# Substitutions in a nanobody against Dothideomycetes profilin

The nanobody covers a surface of Dothideomycetes profilin made of an exposed loop, a patch of β-strands and an adjoining helix. CDR1 lies along the loop and strands, CDR2 reaches the start of the helix, and CDR3 follows its polar face.

Target sequence: MREVVNAFKDKGDATGVKAVQSTGLHIAGEKFIVLKADERSLYGKKGREGIVIVKTTQALLVTHYPETVQPGAAANTVEQLADYLIGVGY

Starting nanobody: EVQLQASGGGLVQAGGSLRLSCAASGRTSSVHAMAWFRQAPGKEREFVTAIDFFGDITSYTDSVKGRFTISRDNAKNTVYLEMNSLKPEDTAVYYCATRASGSTYLWYKPGQYAYWGQGTQVTVSS

Numbering is sequential along each chain and follows no antibody scheme. Target residues are labelled "target" or "profilin"; all others belong to the nanobody. Every structure and binding effect here is computed, and none is measured. Each trial modifies and is compared with the current lead, initially the starting nanobody. Substitutions are discarded unless stated otherwise.

## Trial 1: H32N, S101G, G102N

In CDR1, H32 packs against target K36 and Y43 and hydrogen-bonds to target D38. CDR3's S101 and G102 only graze the surface. Predicted affinity falls. N32 bonds to target K36 and D38 but leaves target Y43, which N102 now touches, and S103 loses target Q80. The smaller amide may replace the histidine ring poorly.

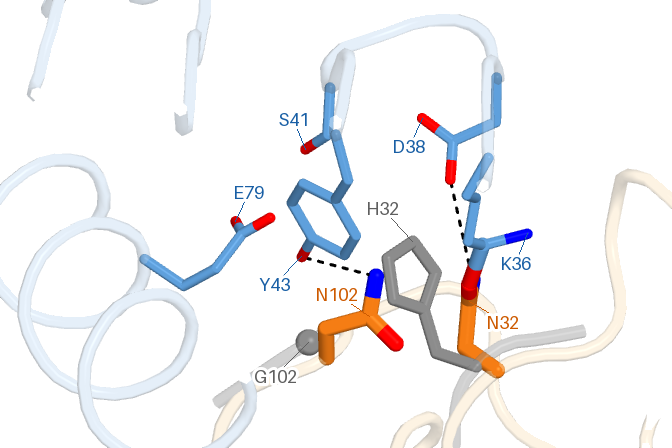
H32N and G102N near target K36, D38 and Y43, with old side chains gray, new ones orange and target residues blue. The close-ups each come from a single predicted structure, whose polar contacts are dashed; the text counts only contacts that most of the models share.

## Trial 2: T28Y, F53D, G102N

T28 pairs backbones with target T15, CDR2's F53 rests against target K36 and Y43, and G102 makes little contact. The variant is predicted to bind far worse. Y28 preserves the pairing, but D53 and N102 scarcely reach profilin. Exchanging an aromatic packing surface for a short, charged group is a plausible cause.

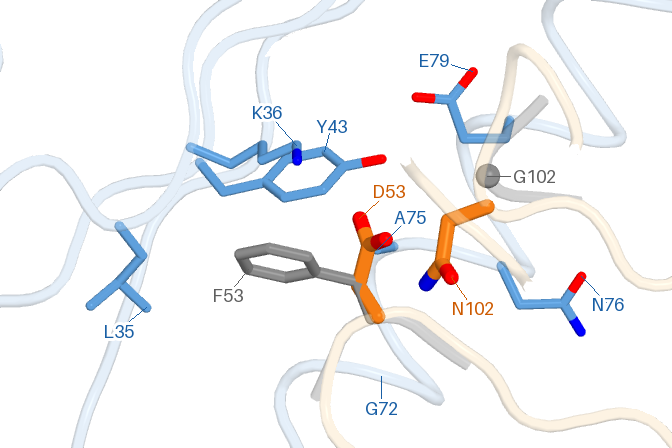
G102N and F53D near target K36, Y43 and N76.

## Trial 3: V31D, H32Q, Y105L

V31's backbone bonds to target K36, H32 contacts target K36, D38 and Y43, and Y105 brushes target Q80. Predicted affinity is lower. D31 forms a salt bridge with target K36 and Q32 retains the histidine's partners, but S29 loses its hold on target T15 and G16. The new charge pair may not compensate for that loosening of CDR1.

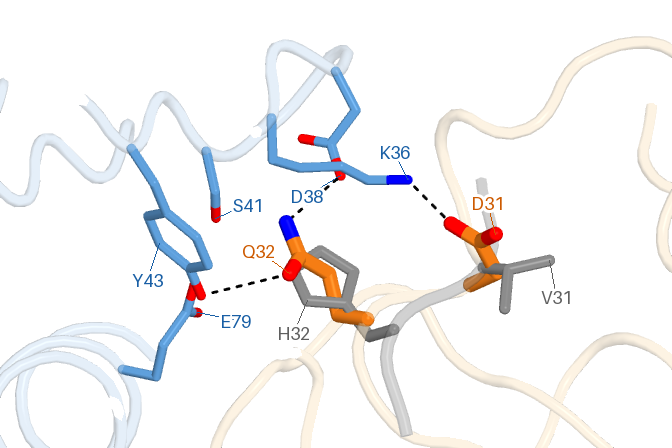
H32Q and V31D beside target K36, D38 and Y43.

## Trial 4: S29K, F53Y

S29 hydrogen-bonds to the backbone of target T15 and also contacts target G16 and K36, while F53 lies against target K36 and Y43. By the model, this variant is less likely to bind. Y53 keeps its packing and adds a bond to the target L35 backbone. K29 reaches target V17 but loses both bonds to target T15, suggesting that a small hydroxyl side chain fits this loop better.

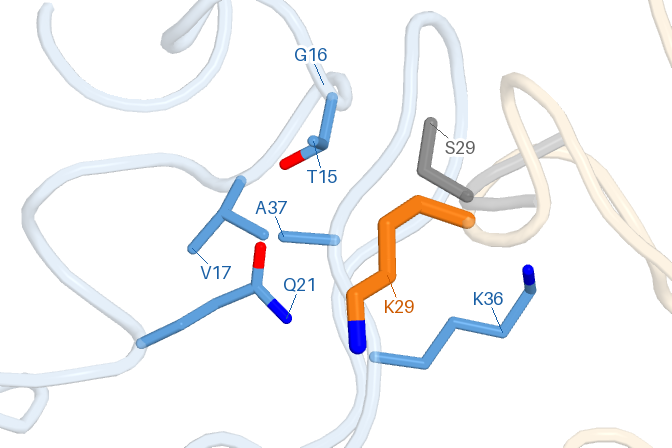
S29K beside target T15, G16 and V17.

## Trial 5: F54L, D56S

In CDR2, F54 covers target Y43, P71, G72 and A75, and D56 contacts target Q70 and bonds to the target G72 backbone. Predicted affinity falls sharply. L54 retains only target Y43 and P71, and S56 loses the bond. Both smaller side chains probably weaken the grip on the start of the helix.

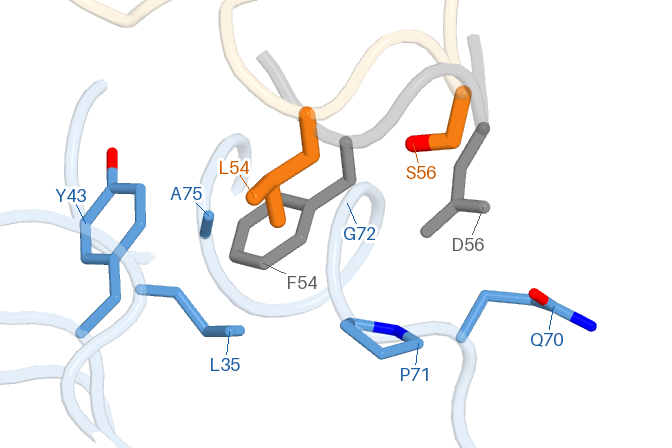
F54L and D56S near target Y43, Q70, P71 and G72.

## Trial 6: V31I, G102S, T104S

V31 bonds through its backbone to target K36, G102 skims the surface, and T104 packs against target N76 and bonds to target N76 and Q80. The variant is predicted to bind worse. Contacts at 31 and 102 are unchanged. S104 still bonds to target N76 but loses the packing and the target Q80 bond, so threonine's methyl group may matter.

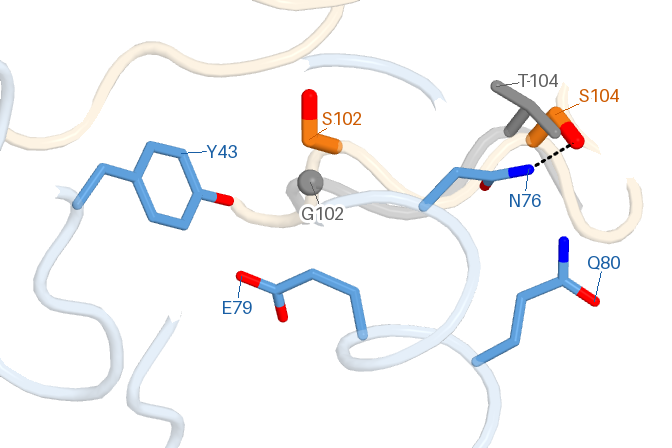
T104S and G102S near target N76, E79 and Q80.

## Trial 7: S103N, T104L

S103 sits against target E79 and Q80, beside T104 and its bonds to target N76 and Q80. Predicted affinity rises, and both substitutions enter the current lead. N103 adds a hydrogen bond to target D83. L104 gives up threonine's side-chain bonds but keeps the backbone bond and packing at target N76. The longer amide's reach, leucine's larger nonpolar surface, or both may explain the gain.

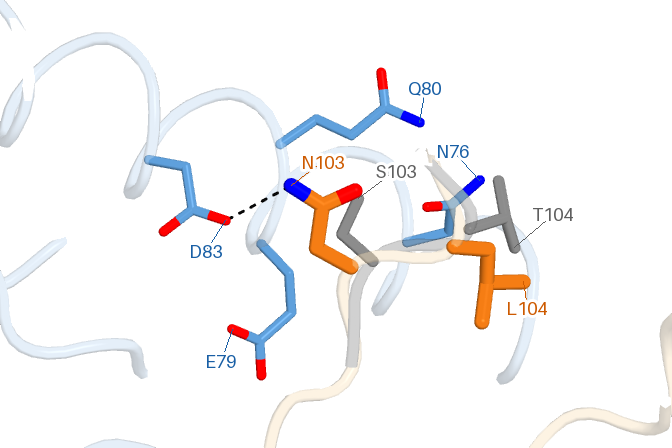
S103N and T104L against target N76, E79, Q80 and D83.

## Trial 8: G102S, N103S, L104G

Next to the lightly touching G102, N103 contacts target E79, Q80 and D83, and L104 holds target N76. Predicted affinity is much lower. S102 bonds to target S41, but S103 nearly loses contact and G104's backbone switches from target N76 to D83. H32 also loses its bond to target D38. CDR3 appears to slip along the helix.

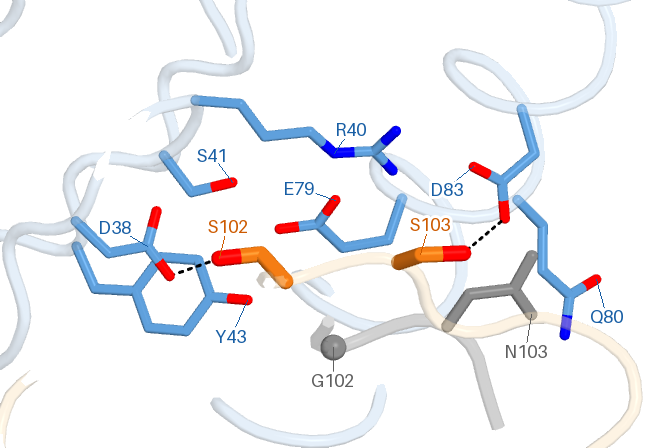
G102S and N103S near target S41, E79 and D83.

## Trial 9: S30M, F54R, L104Y

S30 grazes target K36, F54 covers target Y43, P71 and G72, and L104 rests on target N76. The model finds the variant far less likely to bind. It yields no reliable pose, so new contacts cannot be read. Arginine's charge may be unsuited to the largely nonpolar patch beneath position 54.

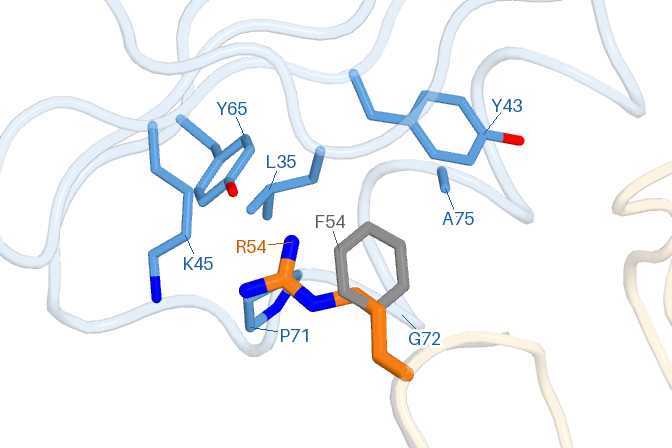
F54R near target Y43, P71 and G72, with the variant laid onto the earlier design's pose.

## Trial 10: F54Y, G111A

F54 packs against target Y43, P71 and G72, whereas CDR3's G111 has no lasting contact. Predicted affinity is essentially unchanged, and neither substitution is retained. Y54 touches the same residues and A111 stays clear of profilin. The site seems to tolerate an added hydroxyl when the ring remains.

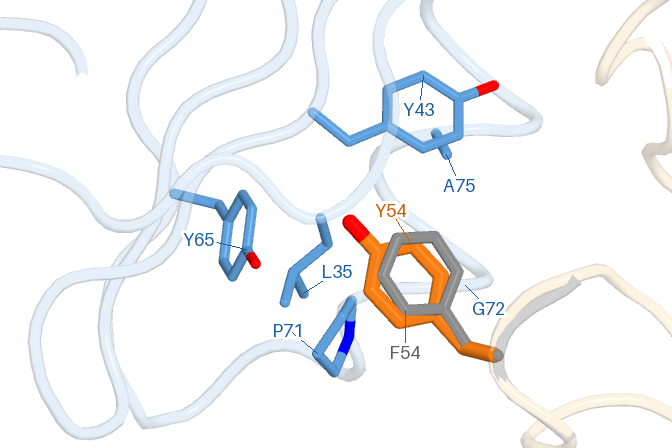
F54Y beside target Y43, P71 and G72.

## Trial 11: V31I, D52N, F54Y

V31's backbone bonds to target K36, D52 just reaches target G72, and F54 occupies its nonpolar patch. The variant is predicted to bind better and becomes the current lead. I31 and N52 keep the old contacts, while Y54 adds target A75. Backbone bonds form between S29 and target G16 and between D56 and target Q70, although R27's salt bridge with target E39 disappears. Since F54Y brought no gain in trial 10, the other substitutions or the combination probably improve how the loops sit.

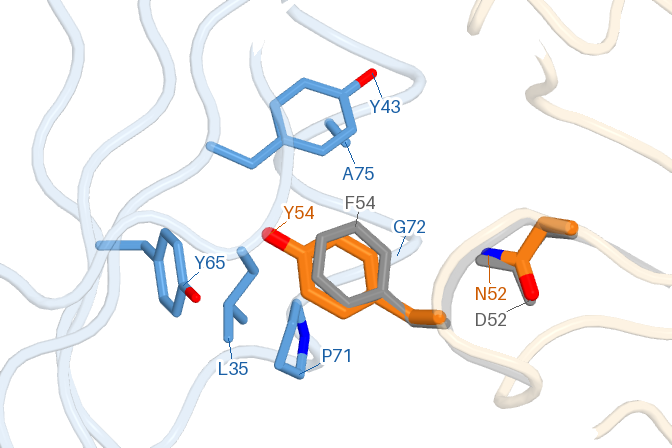
F54Y and D52N near target Y43, P71, G72 and A75.

## Trial 12: R99A, A100N, L106Y

None of these CDR3 residues touches profilin consistently. Predicted affinity is higher, and all three substitutions join the current lead. The replacements also stay off the target, though Y105 now packs against target Q80. An effect on loop shape is possible, but the contacts do not establish the cause.

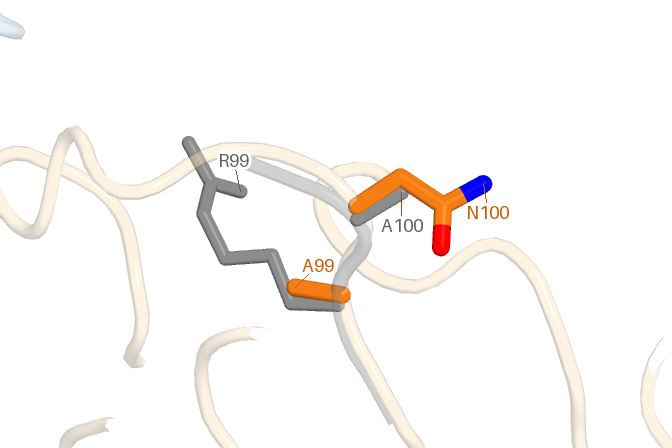
R99A and A100N, with no target residue close enough to be drawn.

## Trial 13: S30Y, I31D, G102R

S30 and G102 touch profilin lightly, and I31's backbone bonds to target K36. Predicted affinity falls steeply. Y30 makes no lasting contact. Salt bridges join D31 to target K36 and R102 to target D38 and E79, but R102 also crowds the like-charged target R40. R27 and T28 lose their bonds to the target loop. Repulsion and a loosened CDR1 may outweigh the new charge pairs.

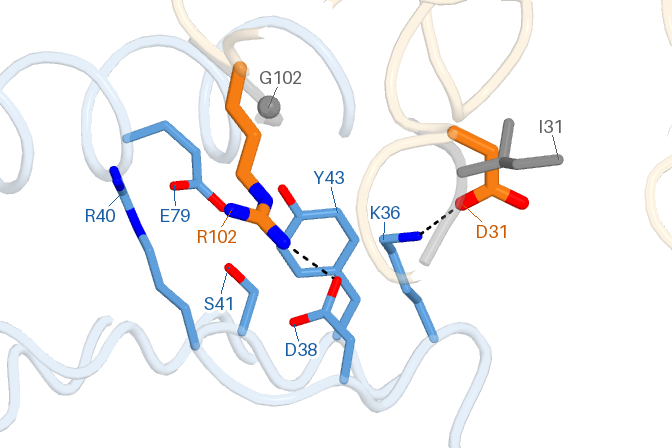
G102R and I31D among target K36, D38, R40 and E79.

## Trial 14: D56E, I57V

D56 bonds to target Q70 and G72, and I57 leans on target G72. The variant is predicted to bind much worse. E56 keeps only the target G72 bond and V57 loses contact, while F53 leaves target Y43 and L104 stops packing against target N76. Both changes are conservative, which suggests that side-chain length matters here.

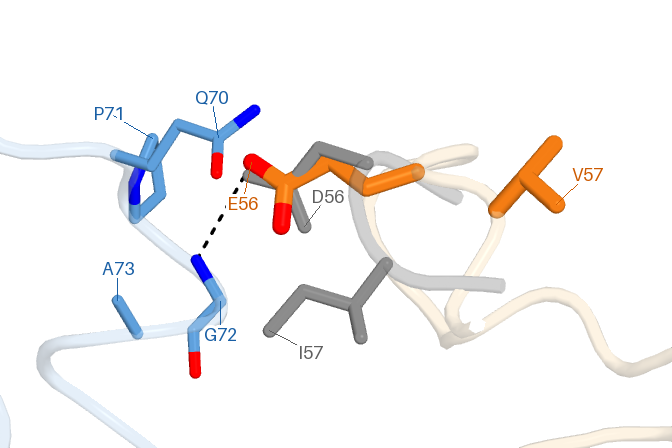
D56E and I57V near target Q70 and G72.

## Trial 15: I31R, S101T, G102K

I31 bonds through its backbone to target K36, while S101 and G102 skirt the surface. Binding is far less likely, by the model, and no dependable pose emerges. Added positive charge near target K36 and R40 may be unfavorable, but no contacts are available to confirm this.

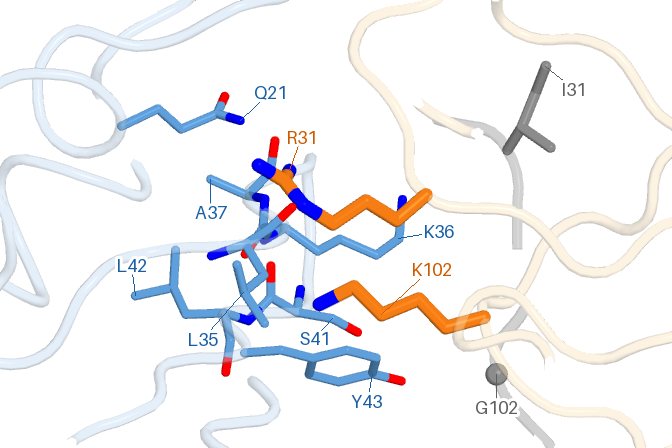
G102K and I31R near target K36 and Y43, with the variant superimposed on the earlier design's pose.

## Trial 16: H32N, D56F, N103R

These residues span all three CDRs: H32 bonds to target D38, D56 to target Q70 and G72, and N103 to target D83. Predicted affinity is far lower. The model cannot place the variant with confidence, leaving the cause open. Phenylalanine, at least, cannot supply aspartate's side-chain hydrogen bond.

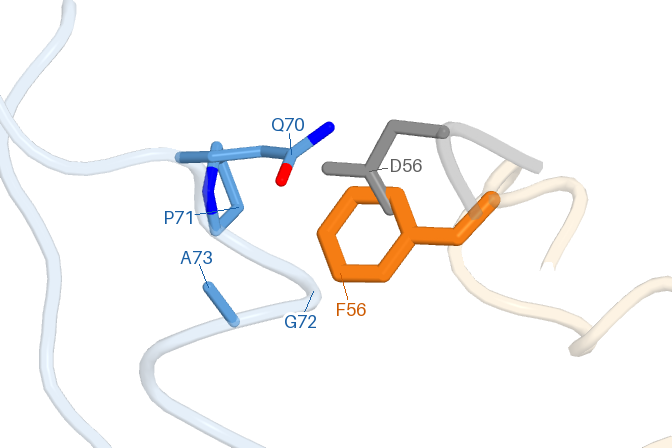
D56F near target Q70 and G72, with the variant laid onto the earlier design's pose.

## Trial 17: G26D, R27Q, T28Q

G26 brushes the target loop, R27 bonds to the backbones of target K11 and D13, and T28 pairs with target T15. Predicted affinity falls. All three replacements largely leave the surface, and S29 loses its bonds to target T15 and G16. Arginine's reach and multiple hydrogen-bond donors may help hold this stretch in place.

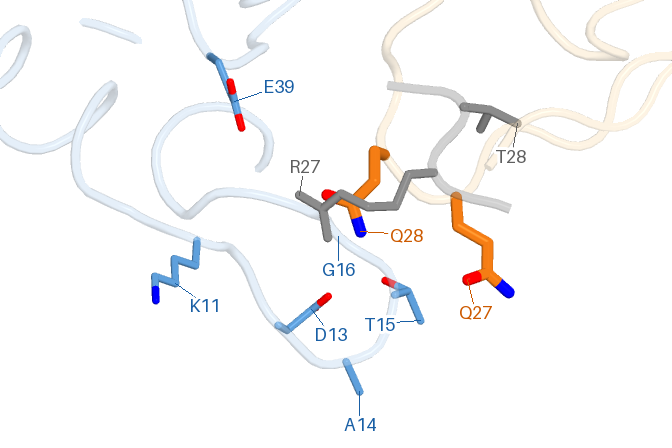
R27Q and T28Q near target K11, D13 and T15.

## Trial 18: Y54F, L104T, K109R

Y54 covers target L35, Y43, P71 and G72, L104 holds target N76, and K109 has no stable contact. The variant is predicted to bind worse. F54 loses target L35, R109 stays away from profilin, and Y105 leaves target Q80, while T104 adds a bond to target N76. Reduced packing may cost more than that bond supplies.

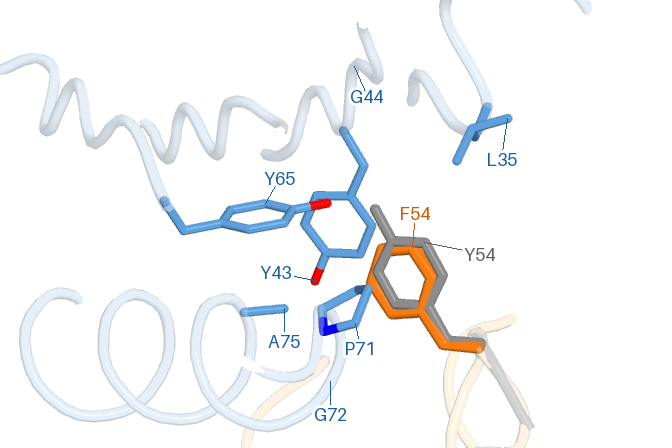
Y54F near target L35, Y43, P71 and G72.

## Trial 19: D56N, S101R, N103S

D56 grips target Q70 and G72, S101 grazes target R40 and D83, and N103 bonds to target D83. Predicted affinity falls markedly. S103 keeps that bond, but N56 loses both of its own. R101 forms a salt bridge with target D83 while approaching the positive target R40. A weaker CDR2 anchor and charge repulsion are both plausible causes.

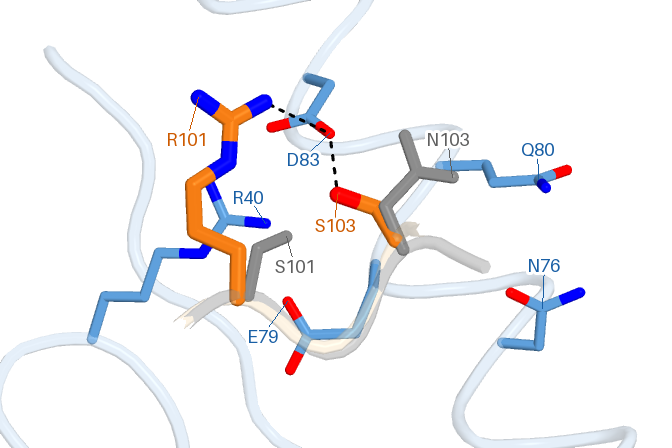
N103S and S101R near target R40, E79 and D83.

## What the predictions favor

The best design comes from trial 12 and carries V31I, D52N, F54Y, R99A, A100N, S103N, T104L and L106Y. It is predicted to bind far better than the starting nanobody, with a confidently modelled interface.

Final nanobody: EVQLQASGGGLVQAGGSLRLSCAASGRTSSIHAMAWFRQAPGKEREFVTAINFYGDITSYTDSVKGRFTISRDNAKNTVYLEMNSLKPEDTAVYYCATANSGNLYYWYKPGQYAYWGQGTQVTVSS

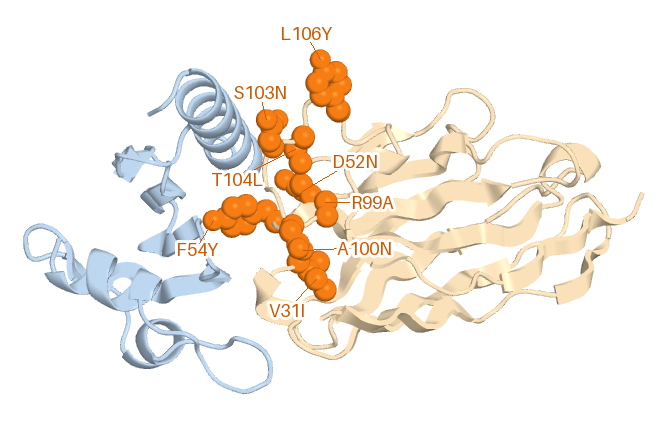
The final complex, with profilin pale blue, the nanobody pale orange and side chains that differ from the start as orange spheres.

Because substitutions come in groups, preferences at single positions are inferences. In CDR1, the predictions favor R27, T28 and a small, polar S29 bonding to the target loop's backbone, a nonpolar residue at 31, and histidine at 32 against target K36, D38 and Y43. In CDR2, they favor aromatic rings at 53 and 54 over the patch around target Y43, with aspartate at 56 and isoleucine at 57 at the start of the helix. In CDR3, they favor glycine at 102, asparagine at 103 reaching target D83, leucine at 104 against target N76, and Y105 against target Q80.

The predictions argue against replacing D56, even conservatively, removing the rings at 53 and 54, charging position 31, or placing positive side chains at 101 and 102 near target R40. Every variant that gains a salt bridge through a substituted residue has lower predicted affinity, so the models favor preserving backbone hydrogen bonds and close packing over adding charge pairs.